Scientist: The target is a LuxR-family two-component transcriptional regulator from Gammaproteobacteria: MSEKITIILVDDHILVRAGIRSLLESIANVEVIQESGDGIEALSLLRAHEPTLLILDISLPGLNGLEVARSVTKMKTKTKILMLSMHSDIEYVAKALTIGSHGYLMKESAVDELETAISTLMSDKQYIGKNIDLQMVDKLKGDSNQDSDLIELLTSRQRQILQLIAEGYSTREIALRMNVSIKTVETHRAHIMSRLNIFDIAGLVRFAIRSKLICLNEEPH

The starting minibinder is: MSDDEEDLRAFRRVLRSLRDSSPDGEYAREYSAEILEAMLKRARRRGNRRLLRQMIRLLIRFF

Folding the sequences together gives this model.
Amino acid sequence: MSEKITIILVDDHILVRAGIRSLLESIANVEVIQESGDGIEALSLLRAHEPTLLILDISLPGLNGLEVARSVTKMKTKTKILMLSMHSDIEYVAKALTIGSHGYLMKESAVDELETAISTLMSDKQYIGKNIDLQMVDKLKGDSNQDSDLIELLTSRQRQILQLIAEGYSTREIALRMNVSIKTVETHRAHIMSRLNIFDIAGLVRFAIRSKLICLNEEPH
Amino acid sequence: MSDDEEDLRAFRRVLRSLRDSSPDGEYAREYSAEILEAMLKRARRRGNRRLLRQMIRLLIRFF
């Protein structure tokens, strides 16, 4: 049966996303139905559509790809999640798999592995890029550090607010972007600070970087 | 030199122009992005998967 594999593609690098789209469109029975460069917009598209496959960059503005994947898993749809990353950072691989992502692939490996990855995922099997050390990933799944434990104390909404703070948004801008009141943002910010025992913005930004909520090695925001 | 090698060389030349900091750089960068997308689409339409993969690899390494 030749049913279409519908894809939402999420990546904030316009030309890289165009390249990945061109790869996908060269594969039989694959259709990219939506694109986004923004994690918040991606969630809106995922609520409006039920794609067969979500191809998802980790480093996204507004709401990082791990948080997008976390939300999609809670939707309890049949959507498969393939994570893409610029790096083989083993900590990101371990987090993505723990969240429930079905595959993980380096972007540069997508050129050679994307069709195989899709075929594997459509067979209800996990796909992990060939250049990723699975033994090291399994070790990190068993390890925890203080910052990873602390970030999990926050709600998904609080992690999103923390990311927007670290990206330099004001309270008013966060409220507008998340479609909530300024008071709601202030309440969440106070809870974040209390739970993390961090009471200044510079401290929150440093924590966001240490916990890998945002990445320093990406293009400027 | 093969047609693919010439096409890849042209692609790389246009890709480098994305980093042009000259006074006309913003306009050149917009044109360059459109040209790069057109070259990707052309390689895909012709079924030249090897060239398409090489172009995409260059894009990923550039960013």
């Amino acid at each position: 049966m030749s049913e279409k594999i519908t894809i939402i593609l999420v990546d904030d690098h316009i030309l890289v996303r165009a390249g990945i789209r061109s790869l996908l469109e060269s594969i039989a029975n694959v259709e990219v139905i939506q694109e986004s460069g923004d994690g918040i917009e991606a969630l809106s598209l995922l609520r409006a559509h039920e794609p067969t496959l979500l191809i998802l960059d980790i480093s996204l503005p507004g709401l990082n790809g791990l948080e997008v994947a976390r939300s999609v898993t809670k939707m309890k749809t049949k959507t498969k999640i393939l994570m893409l990353s610029m790096h083989s950072d083993i900590e990101y691989v371990a987090k993505a798999l723990t969240i429930g992502s079905h595959g993980y692939l380096m972007k540069e490996s997508a050129v050679d592995e994307l069709e195989t990855a899709i075929s594997t995922l459509m067979s209800d099997k996990q796909y992990i890029g060939k250049n990723i050390d699975l033994q090291m990933v399994d070790k990190l799944k068993g390890d925890s550090n203080q910052d990873s434990d602390l970030i999990e104390l926050l709600t998904s909404r609080q992690r999103q607010i923390l990311q927007l703070i670290a990206e330099g948004y004001s309270t008013r801008e966060i409220a507008l972007r998340m479609n909530v009141s300024i008071k709601t943002v202030e309440t969440h910010r106070a809870h974040i600070m209390s739970r993390l025992n961090i009471f200044d913005i510079a401290g929150l930004v440093r924590f966001a970087i240490r916990s890998k909520l945002i990445c320093l090695n990406e293009e400027p925001h | 030199m093969s047609d693919d090698e010439e096409d890849l060389r042209a692609f790389r030349r246009v890709l480098r122009s994305l980093r042009d900091s000259s006074p006309d750089g913003e306009y050149a960068r917009e044109y360059s992005a459109e040209i790069l997308e057109a070259m990707l689409k052309r390689a895909r339409r012709r079924g030249n998967r090897r060239l398409l993969r090489q172009m995409i690899r260059l894009l990923i390494r550039f960013f």

Colleague: Nothing here is measured; all structures and effects on binding are computed predictions.

Scientist: Does the binder mutant with R49T and R61E retain, exceed or fall short of the starting design's binding?

Colleague: It is predicted to retain it, and the start remains the running best. T49 gives up a salt bridge to target E115 and a hydrogen bond to the target's S26 backbone, while R61 only grazes target E108 to begin with. Those links appear dispensable, at least with both edits together.

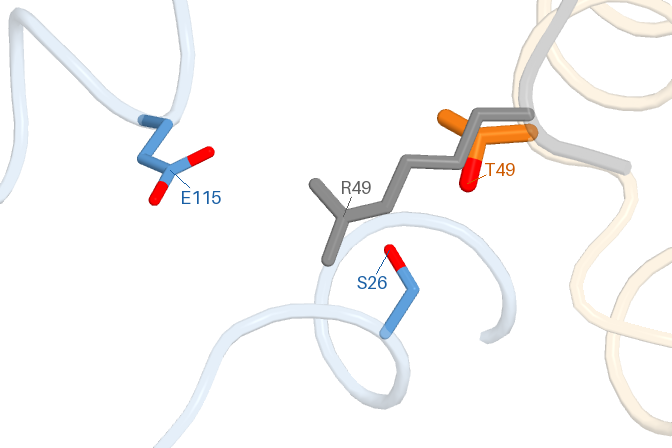
R49T beside target S26 and E115, with the old side chain gray, the new one orange and target residues blue. Each close-up shows one of several predicted models, with close polar atoms joined by dashes; the discussion ignores those that don't recur across predictions.

Scientist: Do L18Y and E37L together bring a gain in affinity?

Colleague: Yes, predicted affinity improves, and both carry forward. Y18 rests against target L15, which the old leucine hardly reaches, and position 37 shifts from target A18 to L15 as binder A33 loosens there. Covering that hydrophobic side chain probably helps, though neither edit can take the credit alone.

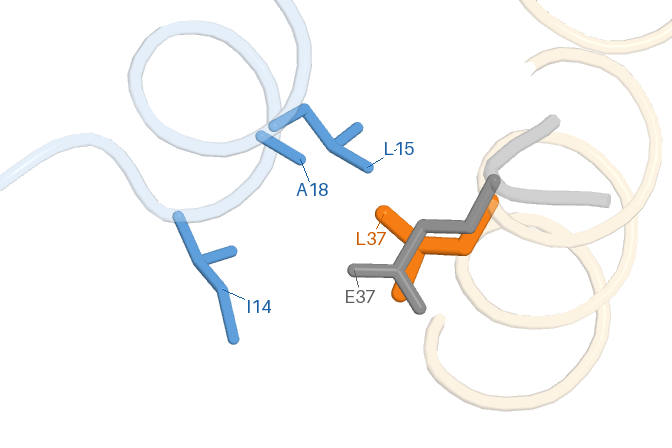
E37L with target I14, L15 and A18.

Scientist: Does R44F make the association less stable?

Colleague: Yes, the modelled association is less stable. Phenylalanine still lies against target S22 and E25 but cannot form arginine's salt bridge with E25. That is the likely cost, and R44 stays.

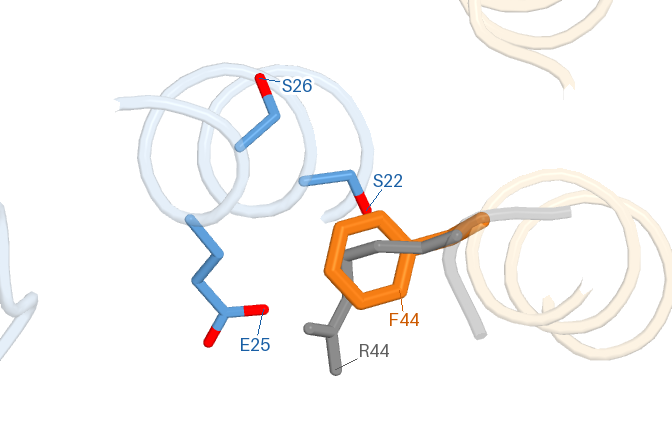
R44F with target S22, E25 and S26.

Scientist: Is the L52A mutant a stronger or weaker binder than the running best?

Colleague: Neither; it is expected to bind equivalently, so L52 stays. Alanine no longer reaches target S22, but binder R44 gains a hydrogen bond there, which may compensate. R44's packing against target E25 and binder R49's bond to the target's S26 backbone also go.

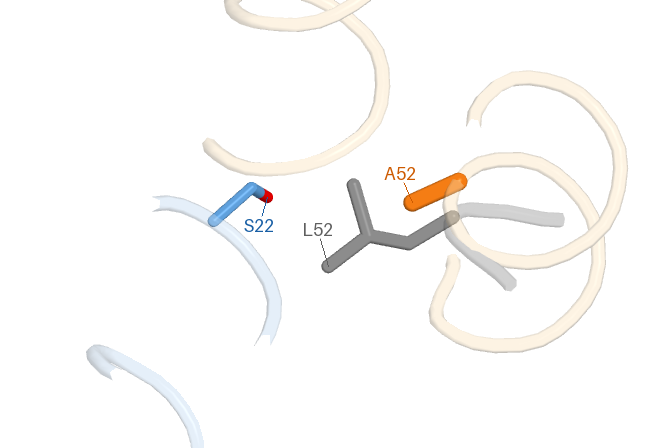
L52A with target S22.

Scientist: Which way do R53H and L59K shift affinity?

Colleague: Sharply downward, by prediction, so neither is kept. In the running best, R53 leans on target V111 and L59 on target L15. The mutant cannot be placed reliably, so its contacts are unknown. A charge beside hydrophobic L15 is a plausible problem, but histidine may contribute.

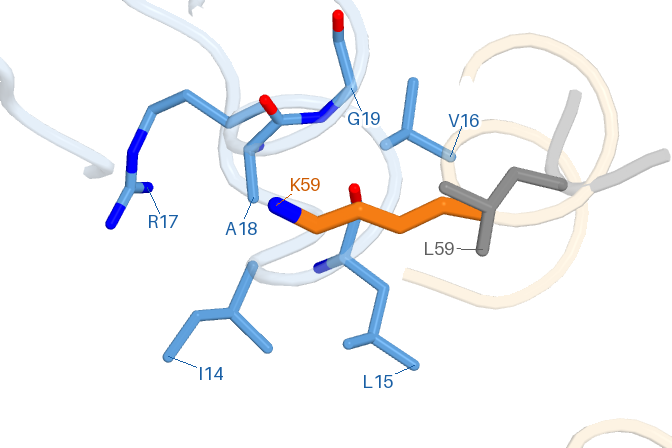
L59K laid onto the earlier design's pose, with target I14 through G19.

Scientist: With L40K and R44H, does binding match, exceed or fall short of the running best?

Colleague: It is predicted to fall short, and both are dropped. The edits disturb L40's nonpolar contact with target A18 and R44's salt bridge to target E25. Either could matter, but the mutant's placement is too uncertain to tell.

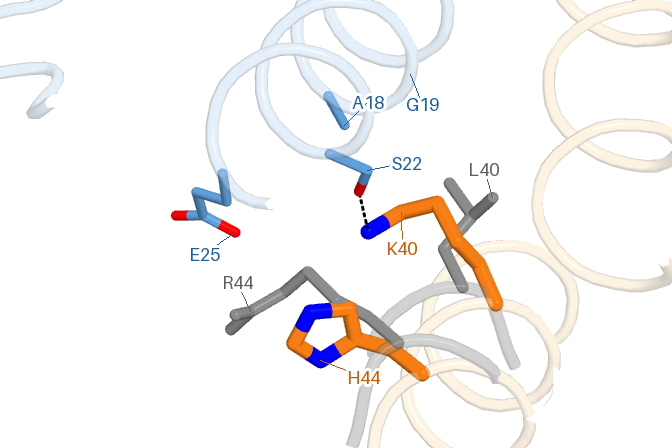
L40K and R44H with target A18, G19, S22 and E25.

Scientist: Is Y18W a gain-of-affinity edit?

Colleague: No, it reduces computed affinity, so Y18 stays. Tyrosine sits against target L15, whereas tryptophan only brushes it. The larger ring presumably fits this spot less well.

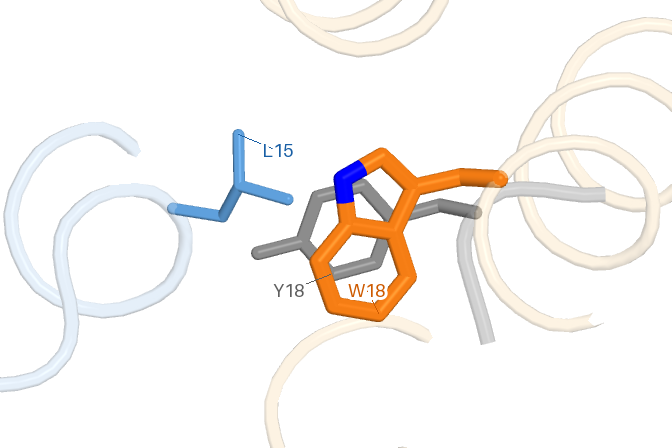
Y18W with target L15.

Scientist: Do I56R and F62Y destabilize the association?

Colleague: Yes, it is predicted to be far less stable, and neither carries forward. I56 nestles among target G19, L23 and V111, while F62 merely skims target P220. No dependable arrangement emerges for the mutant. I suspect the long, charged arginine suits that nonpolar patch poorly, although its effect isn't isolated.

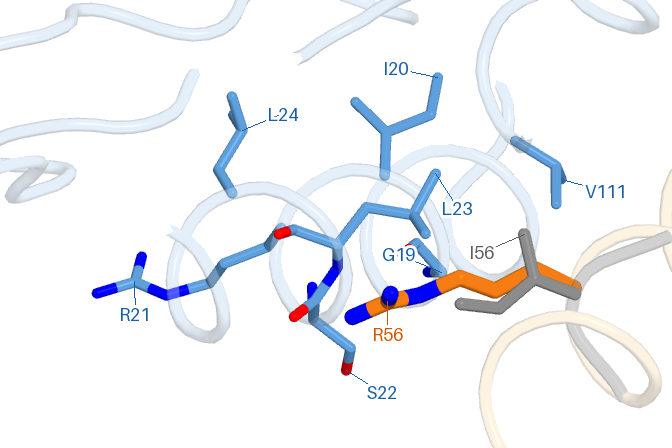
I56R laid onto the earlier design's pose, with target G19 through L24 and V111.

Scientist: Which describes the mutant with D7E and R53K, stronger or weaker?

Colleague: Stronger, as modelled, and it becomes the running best with both edits. K53 keeps arginine's contact with target V111 and adds target L23, plausibly through the hydrocarbon stretch of its side chain. Position 7 has no lasting target contact before or after, so the contacts don't explain any part it plays.

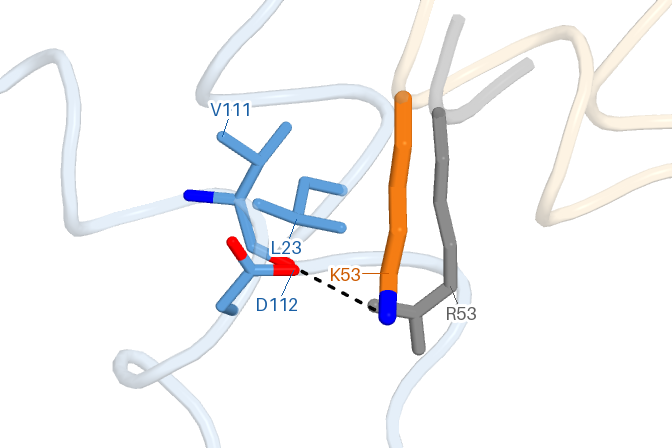
R53K with target L23, V111 and D112.

Scientist: In which direction do L40F and L59I move affinity?

Colleague: Downward; predicted affinity drops, and both leucines stay. F40 presses on target A18 and G19, which L40 only grazes in the running best, and I59 touches target V16 as well as L15. These added contacts don't explain the decline. Perhaps the bulky ring or isoleucine's different branching fits awkwardly.

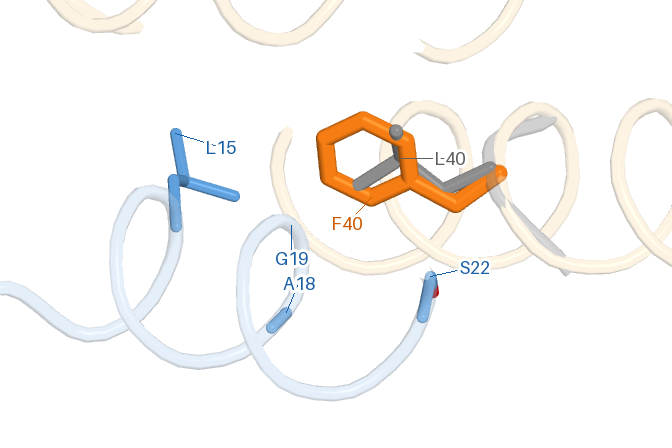
L40F with target L15, A18, G19 and S22.

Scientist: Does A33R retain, exceed or fall short of the running best's binding?

Colleague: It is predicted to exceed it, so R33 carries forward. Alanine scarcely reaches target L15, while arginine lies against it. Its long stem probably helps cover the leucine, with the charged tip free to stay in water.

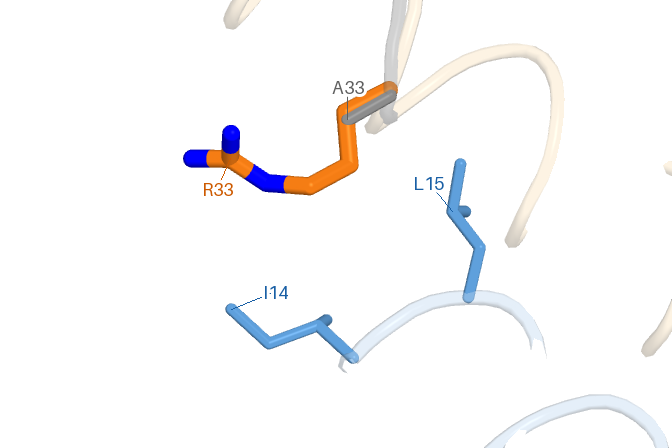
A33R with target I14 and L15.

Scientist: Does pairing I56T with F63L gain affinity?

Colleague: Yes, computed affinity improves, and both join the running best. T56 keeps the contacts with target G19, L23 and V111 and adds a hydrogen bond to the G19 backbone. L63 holds target H13 and L15 but loses E219, and binder R49 loses its bond to the target's S26 backbone. Threonine's compact shape and hydroxyl offer an attractive explanation, but L63 may share the credit.

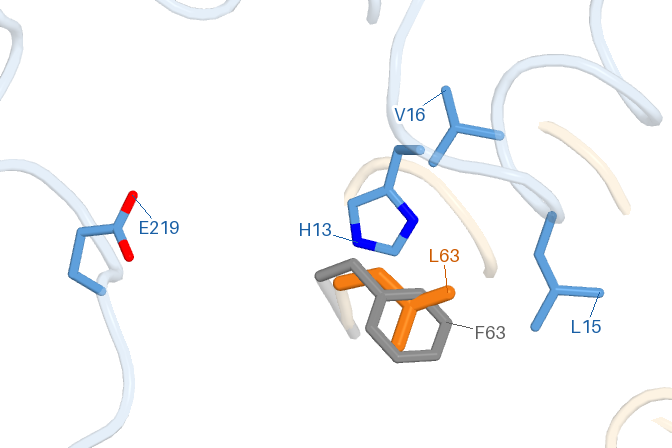
F63L with target H13, L15, V16 and E219.

Scientist: Do R44Y and T56M make the complex less stable?

Colleague: Yes, much less stable in the prediction, so both are discarded. Y44 reaches target S26 but loses arginine's hydrogen bond to the target's E25 backbone. M56 loses the bond to target G19 and the contact with V111. Binder L40 also leaves target A18 and G19, and binder L52 replaces K53 against target L23, suggesting that the new side chains shift the helices.

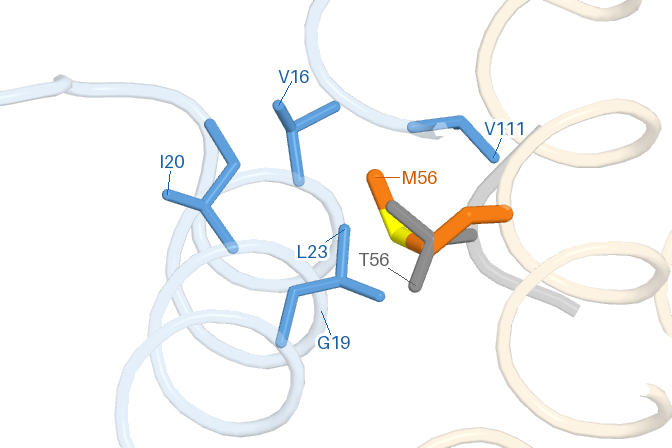
T56M with target V16, G19, I20, L23 and V111.

Scientist: On the present running best, does R44F give a stronger or weaker binder?

Colleague: Neither; predicted binding is equivalent, and R44 stays. F44 touches target S22, E25 and S26, and binder L63 picks up target H221. Here the arginine being replaced has a backbone hydrogen bond to E25 instead of the earlier salt bridge, which may be why the same edit is now tolerated.

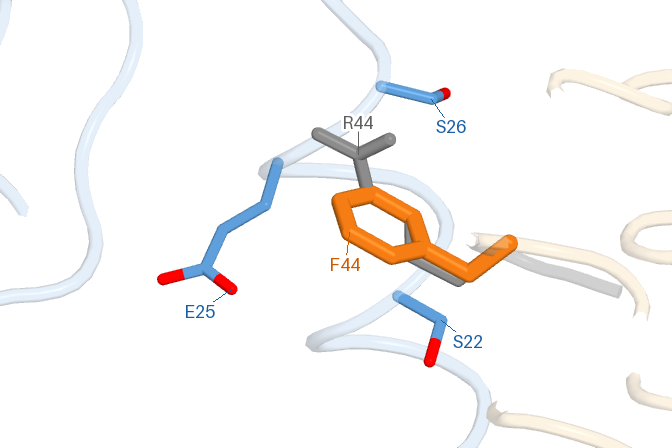
R44F with target S22, E25 and S26.

Scientist: Which way does L59Y shift affinity?

Colleague: Steeply downward, by prediction, so L59 stays. Tyrosine still meets target L15 and V16, but binder L40 loses target A18, binder L63 loses target L15, and binder T56 loses its bond to target G19. New contacts from binder L37 and I60 to target I14 and V16, respectively, apparently don't compensate. The ring probably pushes its neighbours out of place.

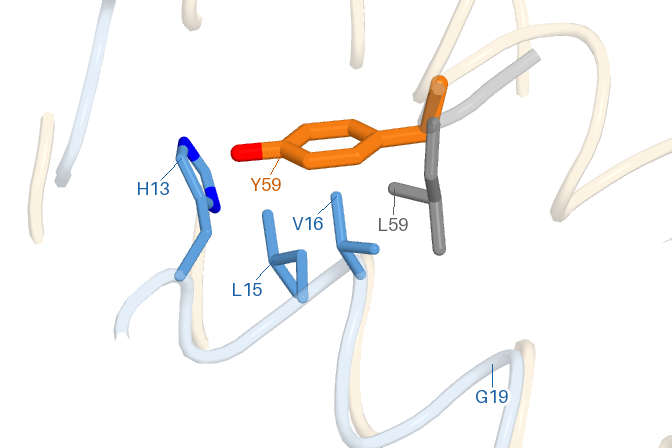
L59Y with target H13, L15, V16 and G19.

Scientist: Does the mutant with R57Y and I60R match, exceed or fall short of the running best?

Colleague: Its expected binding falls far short, and neither edit is kept. R57 lies against target V111 and forms a salt bridge with D112, while I60 rests on target K107 and E108. Tyrosine cannot make that bridge, and arginine at 60 might be repelled by target K107. Without a trustworthy placement of the mutant, both remain guesses.

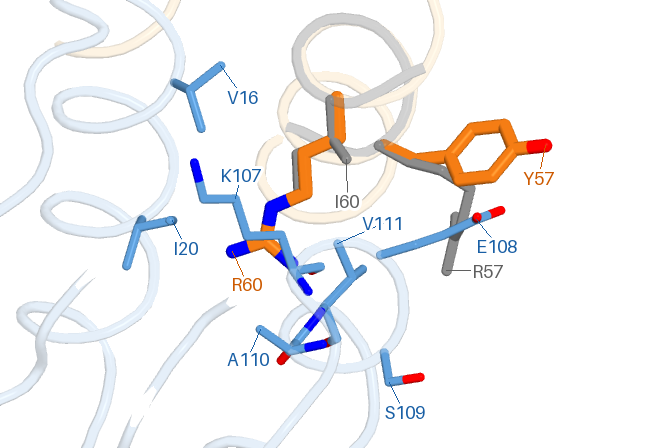
I60R and R57Y laid onto the earlier design's pose, with target V16, I20 and K107 through V111.

Scientist: Which design is best overall?

Colleague: The one carrying D7E, L18Y, A33R, E37L, R53K, I56T and F63L. It is predicted to bind far better than the start, with a confidently modelled interface: MSDDEEELRAFRRVLRSYRDSSPDGEYAREYSREILLAMLKRARRRGNRRLLKQMTRLLIRFL

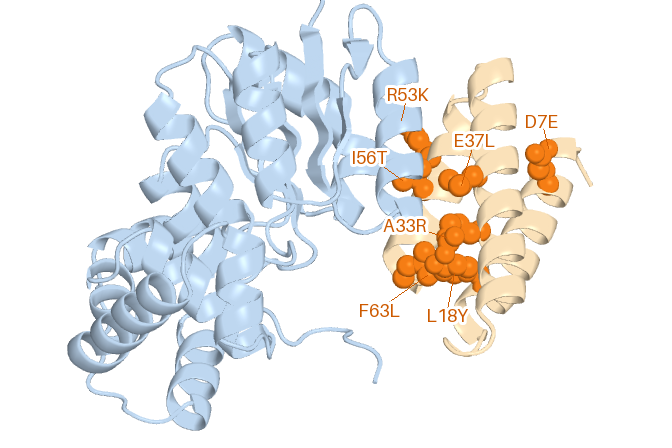
The whole final complex, with the target pale blue, the binder pale orange and side chains that differ from the start as orange spheres.

Scientist: What does this target want from a binder?

Colleague: The predictions favor surrounding target L15 with nonpolar surface, supplied by binder Y18, L36, L37, L59, L63 and the stem of R33. Nearby, binder L40 covers target A18 and G19, compact T56 hydrogen bonds to the G19 backbone, and binder K53 lies along target L23 and V111. They also favor keeping binder I60 against target K107 and E108, and binder R57 paired with target D112, though those two are only changed together.

Binder positions 49 and 52 seem more forgiving, and arginine at 44 appears most useful when it forms a salt bridge with target E25. The predictions argue against tryptophan at 18 and especially tyrosine at 59. Less certainly, because the evidence comes from paired edits, they disfavor positive charge at 40, 56, 59 and 60, and extra bulk at 40 and 56.